# Editing a nanobody against a bacterial isomerase

The target was 5-carboxymethyl-2-hydroxymuconate isomerase from Legionellaceae.

Target sequence: MPHLILECSQDIHAHIDFKALFRIFHELLAEQLPTQITNCKSRVIVFDQTYAGSQCASYTHLHLTIKIMPGRAAALKQTITQQILRLLDETIKKLAVKHATISVEMIDLADNYVKLNG

Starting nanobody, numbered sequentially along the chain: QVQLQESGGGLVQAGGSLRLSCAASGTISSYFLMGWYRQAPGKERELVAGIFSDGDTEYADSVKSRFTISRDNAKNTVYLQMNSLKPEDTAVYYCAAFDTSPDPRFYWGQGTQVTVSS

Computed backbone of the complex, before any changes:
């Protein structure tokens, strides 16, 4: 059951069409994992407190965590995360943001994962 | 609707070469990704090589340095040059395109068989 959690800095959240972005991610995941597209659930968490390295400057940051059922090969997960990273980068480049950092990770859901109303 | 047609598959001895072609009915430079996937009997489909809209490429680790993806935008065609072929490269090779706009959609060709004899 893919869960997509996009942490997004406050400075850019109003400029991103998240529904359009998540539609792209869901189609990619449904085809490539594979999974049923109805299993994919995405949400945005907006944050405004940031600090990067040794600098205090404002940072535009996106971090996408994708949680999936266990059992997919590491090479498959690497391929998908790299494609999704590129999709995020293309989205940010269209906004002409000067300083953006982007990261993506795919992790397995815990063995004790359960859900209701599937 | 995008149509993808593969050609160039066949039987080849280990160490030999093949060149696959994929002709697309649409403008290939507009797709987020075009490329090649393969599926051997009893195995999951895996990425072989992809070319992004900006011309950047990606390769599975198992084919790096042996395979080269390229495209001819004027002919709307993507090529996979496969050198130093090994029996484990035996699979059906599928051309794929991921179009992210206006509605995200993955397109697949019908596949072409590549058989590498020892």

All structures and binding outcomes here were computed, and none were measured.

## Mutant 1: positions 30, 56 and 58

This mutant combined S to G at position 30, D to G at position 56 and E to Q at position 58, and its predicted binding was stronger than that of the starting design, the first baseline.

In the binder's CDR2, E58 had hydrogen-bonded to target Q83. Q58 kept that bond and also reached target Q82 and the backbone of T79, plausibly because an amide can donate hydrogen bonds as well as accept them. G56 gave up a salt bridge to target R86, while position 30 made no lasting contact either way. Q58 offered the likeliest explanation, though it was not tested alone. All three edits entered the baseline.

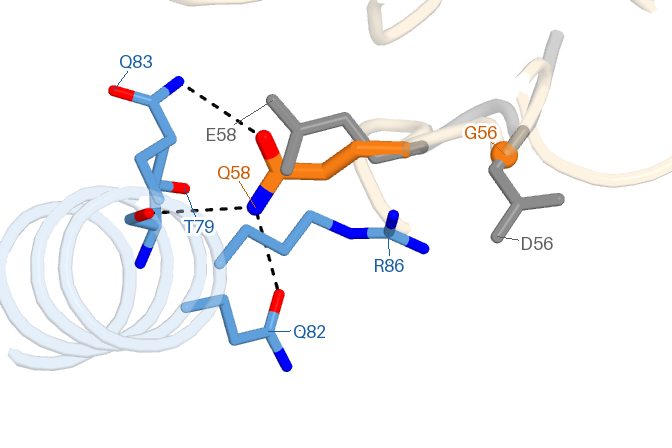
E to Q at position 58 and D to G at position 56, with old side chains gray, new ones orange, and target T79, Q82, Q83 and R86 blue. Only one of the repeated predictions is pictured each time, with dashes for its possible hydrogen bonds; some don't hold up in repeat predictions, and the text doesn't count them.

## Mutant 2: position 53

The effect of S to R at position 53 was to improve predicted binding over the baseline.

Binder S53 had made a hydrogen bond to target E90, and R53 replaced it with a salt bridge. A long, positively charged side chain probably suited this acidic partner better than a short hydroxyl did. The edit was carried forward.

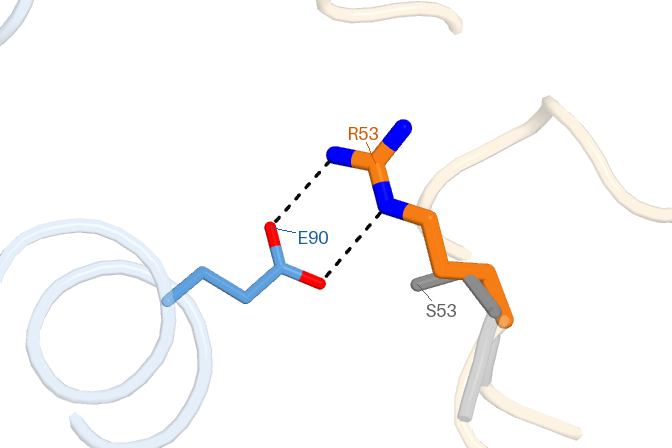
S to R at position 53, beside target E90.

## Mutant 3: positions 32, 103 and 104

Modelling suggested that F to Y at position 32, D to S at position 103 and P to R at position 104 together hindered recognition of the target.

In CDR3, S103 lost the salt bridge to target R23. R104 then put a positive charge near that same arginine and lacked the proline's contact with target E27. Trading attraction for repulsion may have outweighed the new hydrogen bonds from binder Y32 to the target backbone at Q83 and L87. The baseline stayed as it was.

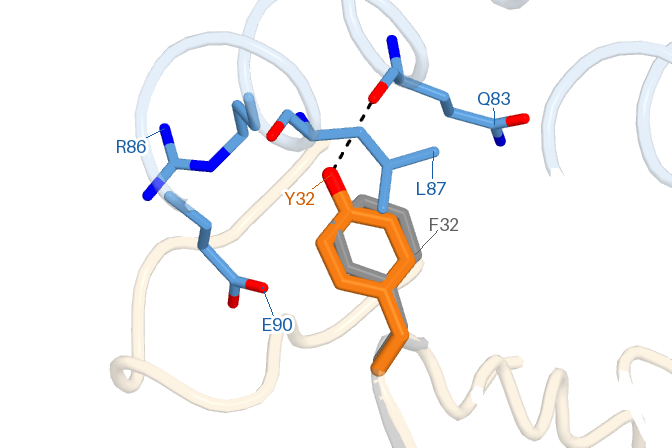
F to Y at position 32, with target Q83, R86, L87 and E90.

## Mutant 4: positions 32 and 98

With F to Y at position 32 and F to L at position 98, predicted binding was weaker than the baseline's.

Binder F98 had rested against target I24, E27 and L28, which the smaller leucine only grazed. Y32 touched target I24 and L87, giving up the phenylalanine's contacts with Q83, R86 and E90. Looser packing at either position could have caused the decline, and neither edit was kept.

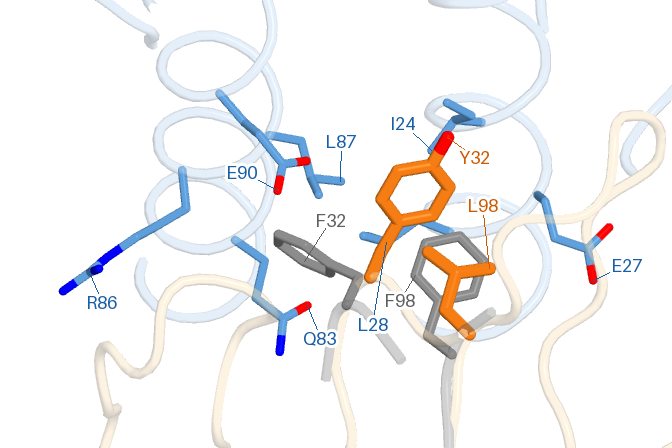
F to Y at position 32 and F to L at position 98, with target I24, E27, L28, Q83, R86, L87 and E90.

## Mutant 5: positions 98, 100 and 104

Together, F to L at position 98, T to V at position 100 and P to S at position 104 sharply reduced predicted binding.

Binder L98 held on to target L28 alone, while V100 touched target I24 much as threonine had. S104 made a backbone hydrogen bond to target R23 but lost the proline's packing, and the salt bridge from binder D103 also disappeared. Removing the rings at 98 and 104 probably left this helix poorly covered. The baseline stood.

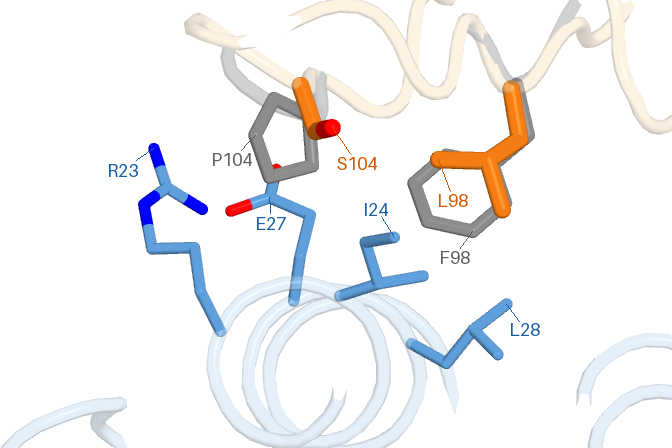
P to S at position 104 and F to L at position 98, with target R23, I24, E27 and L28.

## Mutant 6: position 103

The model suggested that D to F at position 103 had little effect on recognition.

The salt bridge to target R23 gave way to packing against the same residue. Aromatic rings can lie favorably along arginine, so one interaction may have compensated for the other. The baseline retained D103.

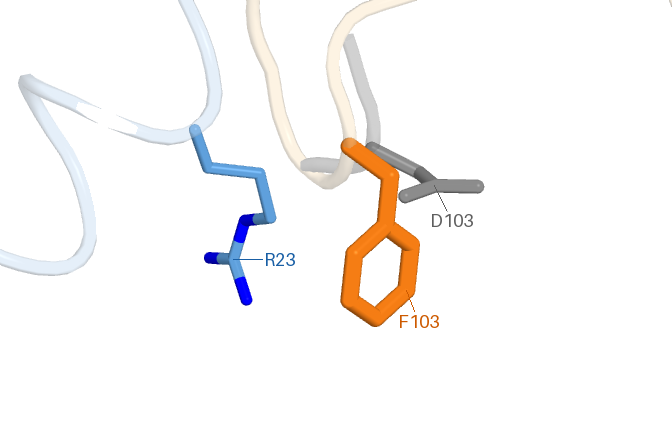
D to F at position 103, beside target R23.

## Mutant 7: positions 31 and 106

This mutant paired Y to I at position 31 with F to W at position 106, and its predicted binding was stronger than the baseline's.

Binder W106 preserved the phenylalanine's contacts with target L28, E31 and Q32, added packing against E27, and hydrogen-bonded to the E27 backbone. Tryptophan's larger ring and NH donor suit that double role. Binder R45 also gained a hydrogen bond to the backbone of target E31.

Binder position 31 had no stable contact before or after, so W106 was the more plausible contributor, although the edits were never separated. Both joined the baseline.

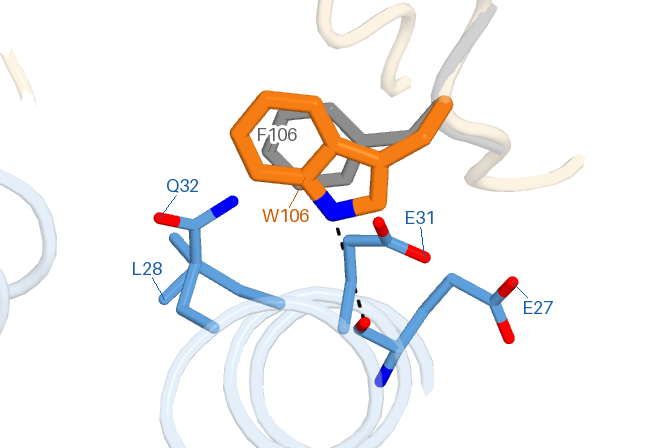
F to W at position 106, with target E27, L28, E31 and Q32.

## Mutant 8: position 52

Relative to the baseline, F to T at position 52 greatly reduced predicted binding.

Binder F52 had lain against target Q83 and R86. With threonine, the nanobody took a different pose, in which T52 met target I24 and E27 instead. This suggested that the ring had helped anchor the original orientation. F52 stayed.

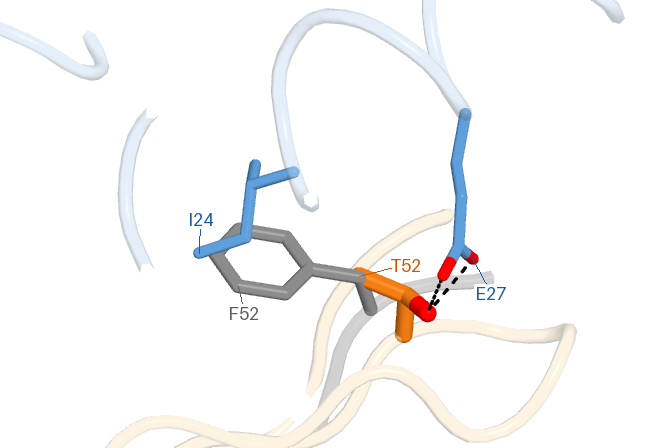
F to T at position 52, with target I24 and E27 and the old binder overlaid on the mutant's pose.

## Mutant 9: positions 98 and 100

Modelling indicated that F to D at position 98 with T to D at position 100 severely hindered recognition.

No reliable pose emerged, so the new contacts could not be read. The original residues had covered target I24, E27 and L28, and aspartates would be expected to fit poorly against hydrophobic side chains and beside another acid. Both edits were dropped.

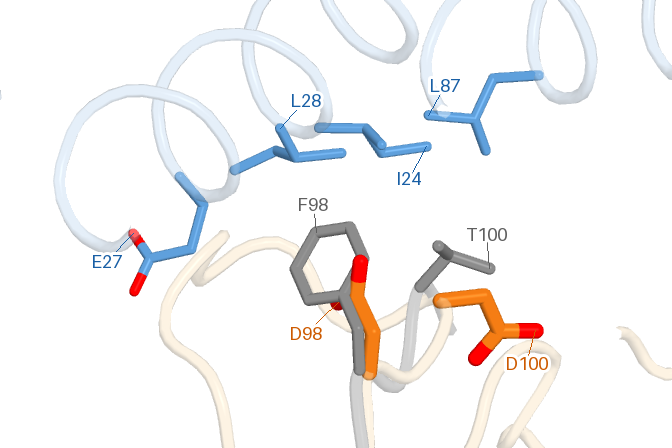
F to D at position 98 and T to D at position 100, overlaid on the baseline's pose, with target I24, E27, L28 and L87.

## Mutant 10: positions 56 and 98

For G to R at position 56 plus F to W at position 98, predicted binding was far weaker than the baseline's.

The nanobody sat differently on the target. W98 left the patch around target I24 for R86 and L87, while R56 formed a salt bridge with target E27 close to the positive R23. Extra bulk at 98, or a positive charge near target R86, may have disfavored the old pose. Neither edit was retained.

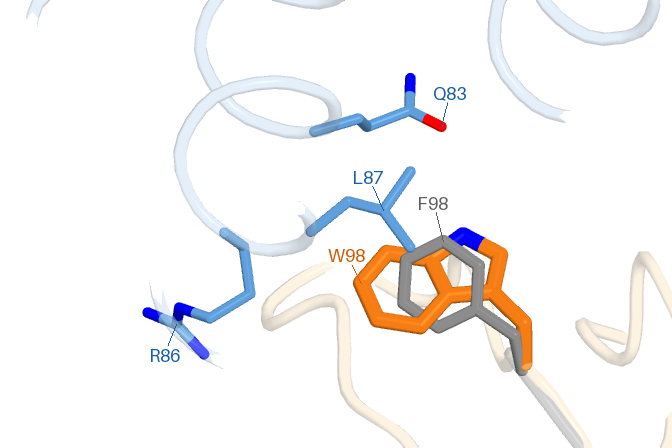
F to W at position 98, with target Q83, R86 and L87 and the old binder overlaid on the mutant's pose.

## Mutant 11: position 52

The effect of F to W at position 52 was to reduce predicted binding.

W52 still lay against target Q83 and R86, but binder Q58 lost its hydrogen bonds to target Q83 and the T79 backbone, while gaining packing against Q82. The larger ring seemed to disturb its neighbor's polar contacts, and the baseline kept F52.

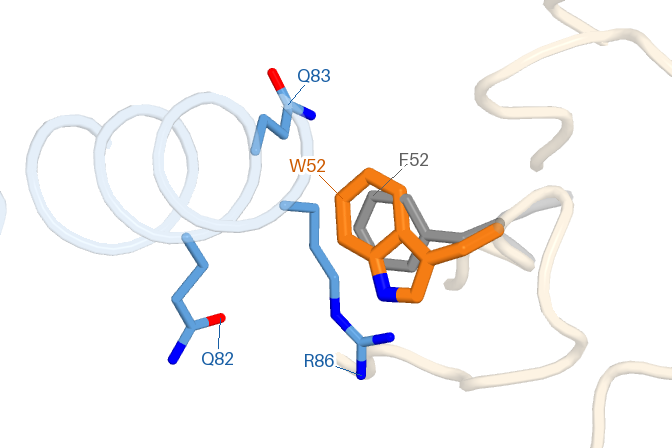
F to W at position 52, with target Q82, Q83 and R86.

## Mutant 12: positions 98 and 105

The model suggested that F to V at position 98 with R to Y at position 105 strongly hindered recognition.

Binder V98 reached target L28 but no longer I24 or E27. R105 had only brushed target E27, and Y105 found no lasting partner. Framework residues Y37 and R45 also lost some contact. The shorter side chain at 98 was the likelier cause, though it was not isolated. The baseline was unchanged.

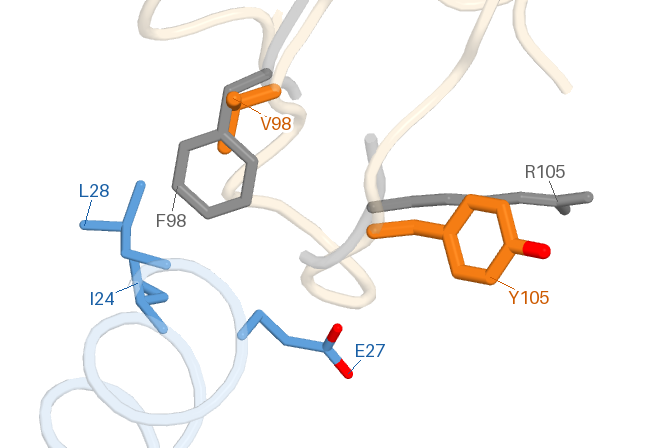
F to V at position 98 and R to Y at position 105, with target I24, E27 and L28.

## Mutant 13: position 98

With F to Y at position 98, predicted binding was on par with the baseline's.

Y98 preserved the packing against target I24, E27 and L28, consistent with a six-membered aromatic ring fitting this patch. It also hydrogen-bonded to the target backbone at I24 and L28, and the contacts did not explain why this brought no gain. F98 remained.

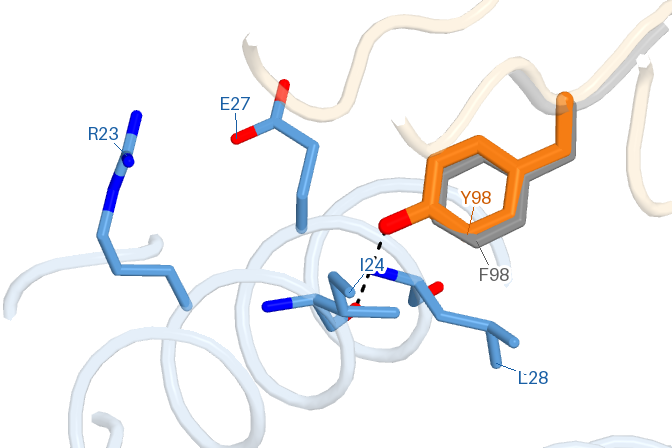
F to Y at position 98, with target R23, I24, E27 and L28.

## Mutant 14: positions 53, 54 and 100

In combination, R to H at position 53, D to W at position 54 and T to W at position 100 cut predicted binding sharply.

The binder lost the salt bridges from R53 to target E90 and from D54 to target R86. Its pose shifted, and W100 merely skimmed target L87, whereas threonine had rested on I24. Lost charge pairing probably mattered, but added bulk may have contributed too. None of these edits was kept.

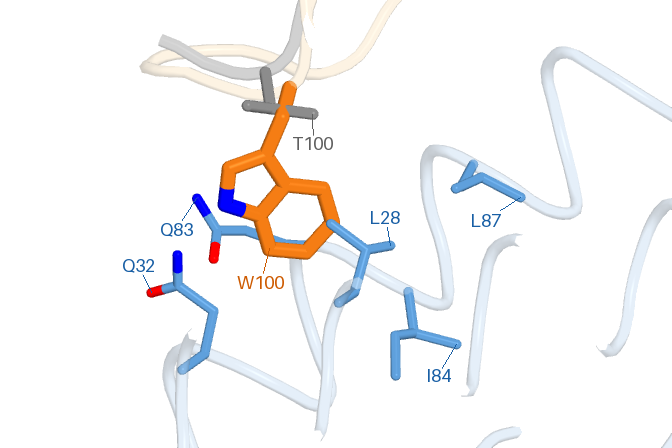
T to W at position 100, with target L28, Q32, Q83, I84 and L87 and the old binder overlaid on the mutant's pose.

## Mutant 15: position 33

Modelling suggested that L to Y at position 33 left recognition essentially unaffected.

Both side chains packed against target Q83, and tyrosine added a hydrogen bond to it. Such a bond can yield little when it replaces bonds to water, which may have happened here. The baseline kept L33.

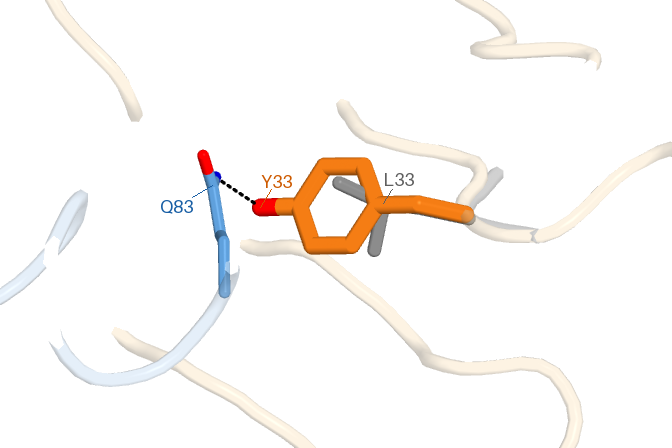
L to Y at position 33, beside target Q83.

## Mutant 16: position 56

This mutant carried G to E at position 56, and its predicted binding was about level with the baseline's.

Glycine had scarcely reached target R86. Glutamate packed against it but formed no salt bridge despite the opposite charges, and the added contact apparently counted for little. G56 stayed.

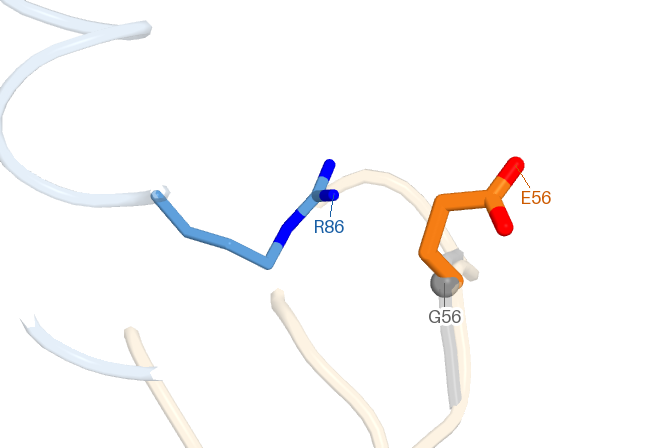
G to E at position 56, beside target R86.

## Mutant 17: positions 32 and 52

The joint effect of F to Y at position 32 and F to H at position 52 was a large drop in predicted binding.

Both new rings kept the old packing partners, and Y32 added hydrogen bonds to the target backbone at Q83 and L87. Elsewhere, binder W106 lost packing against target E27, and binder R45 lost its bond to the backbone of target E31. More polar rings may have been costlier to bury, but the contacts did not account for so large a drop. The baseline held.

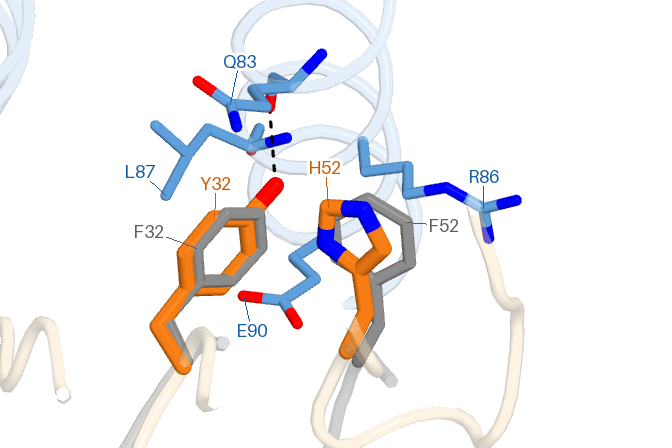
F to Y at position 32 and F to H at position 52, with target Q83, R86, L87 and E90.

## Mutant 18: position 56

The model suggested that G to A at position 56 made no appreciable difference to recognition.

Like glycine, alanine only grazed target R86, as might be expected at a tolerant edge of the interface. The edit was not carried forward.

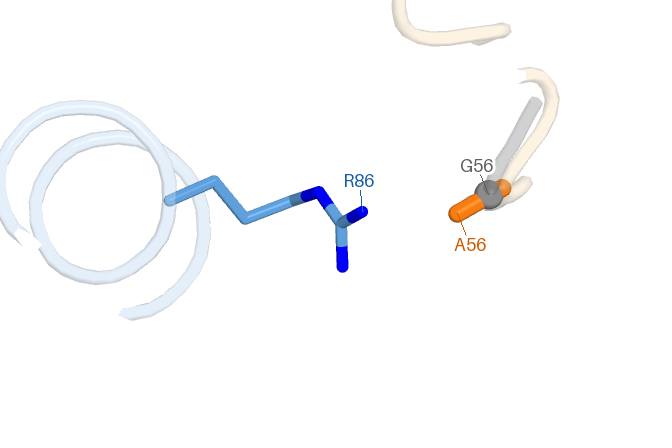
G to A at position 56, beside target R86.

## The final design

Mutant 7 was the best design overall, with far stronger predicted binding than the start. It carried S to G at position 30, Y to I at position 31, S to R at position 53, D to G at position 56, E to Q at position 58 and F to W at position 106. Its interface was modelled with confidence.

Final sequence: QVQLQESGGGLVQAGGSLRLSCAASGTISGIFLMGWYRQAPGKERELVAGIFRDGGTQYADSVKSRFTISRDNAKNTVYLQMNSLKPEDTAVYYCAAFDTSPDPRWYWGQGTQVTVSS

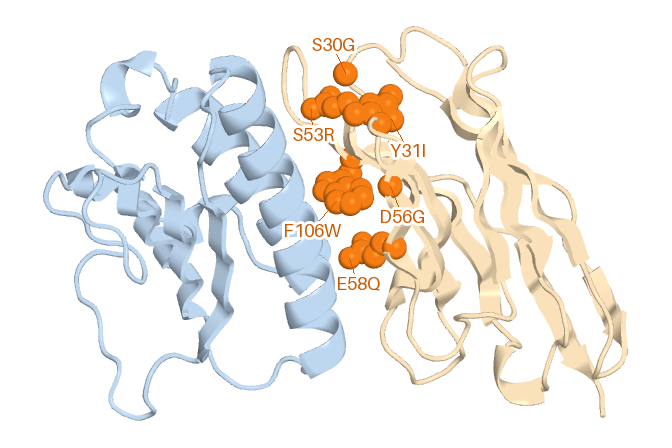
The final complex, with the target pale blue, the binder pale orange and side chains that differ from the start as orange spheres.

## What this target wants from a binder

The predictions favored aromatic packing bordered by matching polar groups, across two helical stretches of the target. Along target R23 to Q32, they favored a binder with F or Y at position 98 and W at 106, supported by T100 and P104. Binder framework residues Y37, R45 and W108 engaged target E31 and Q32.

Along target T79 to E90, they favored phenylalanines at binder positions 32 and 52, an amide at 58, a positive residue at 53 facing target E90, and an acid at 54 facing target R86. Of these preferences, those for F52 and R53 were supported by single edits. There was more freedom at binder positions 33 (L or Y), 56 (G, A or E) and 103 (D or F).

The predictions disfavored T or W at binder position 52. They also went against every combination that put an aliphatic residue, an acid or tryptophan at 98, placed tyrosine at 32, brought a positive charge near target R23, or removed the CDR2 salt bridges, although individual blame remained uncertain. Extra hydrogen bonds alone did not guarantee better predicted binding.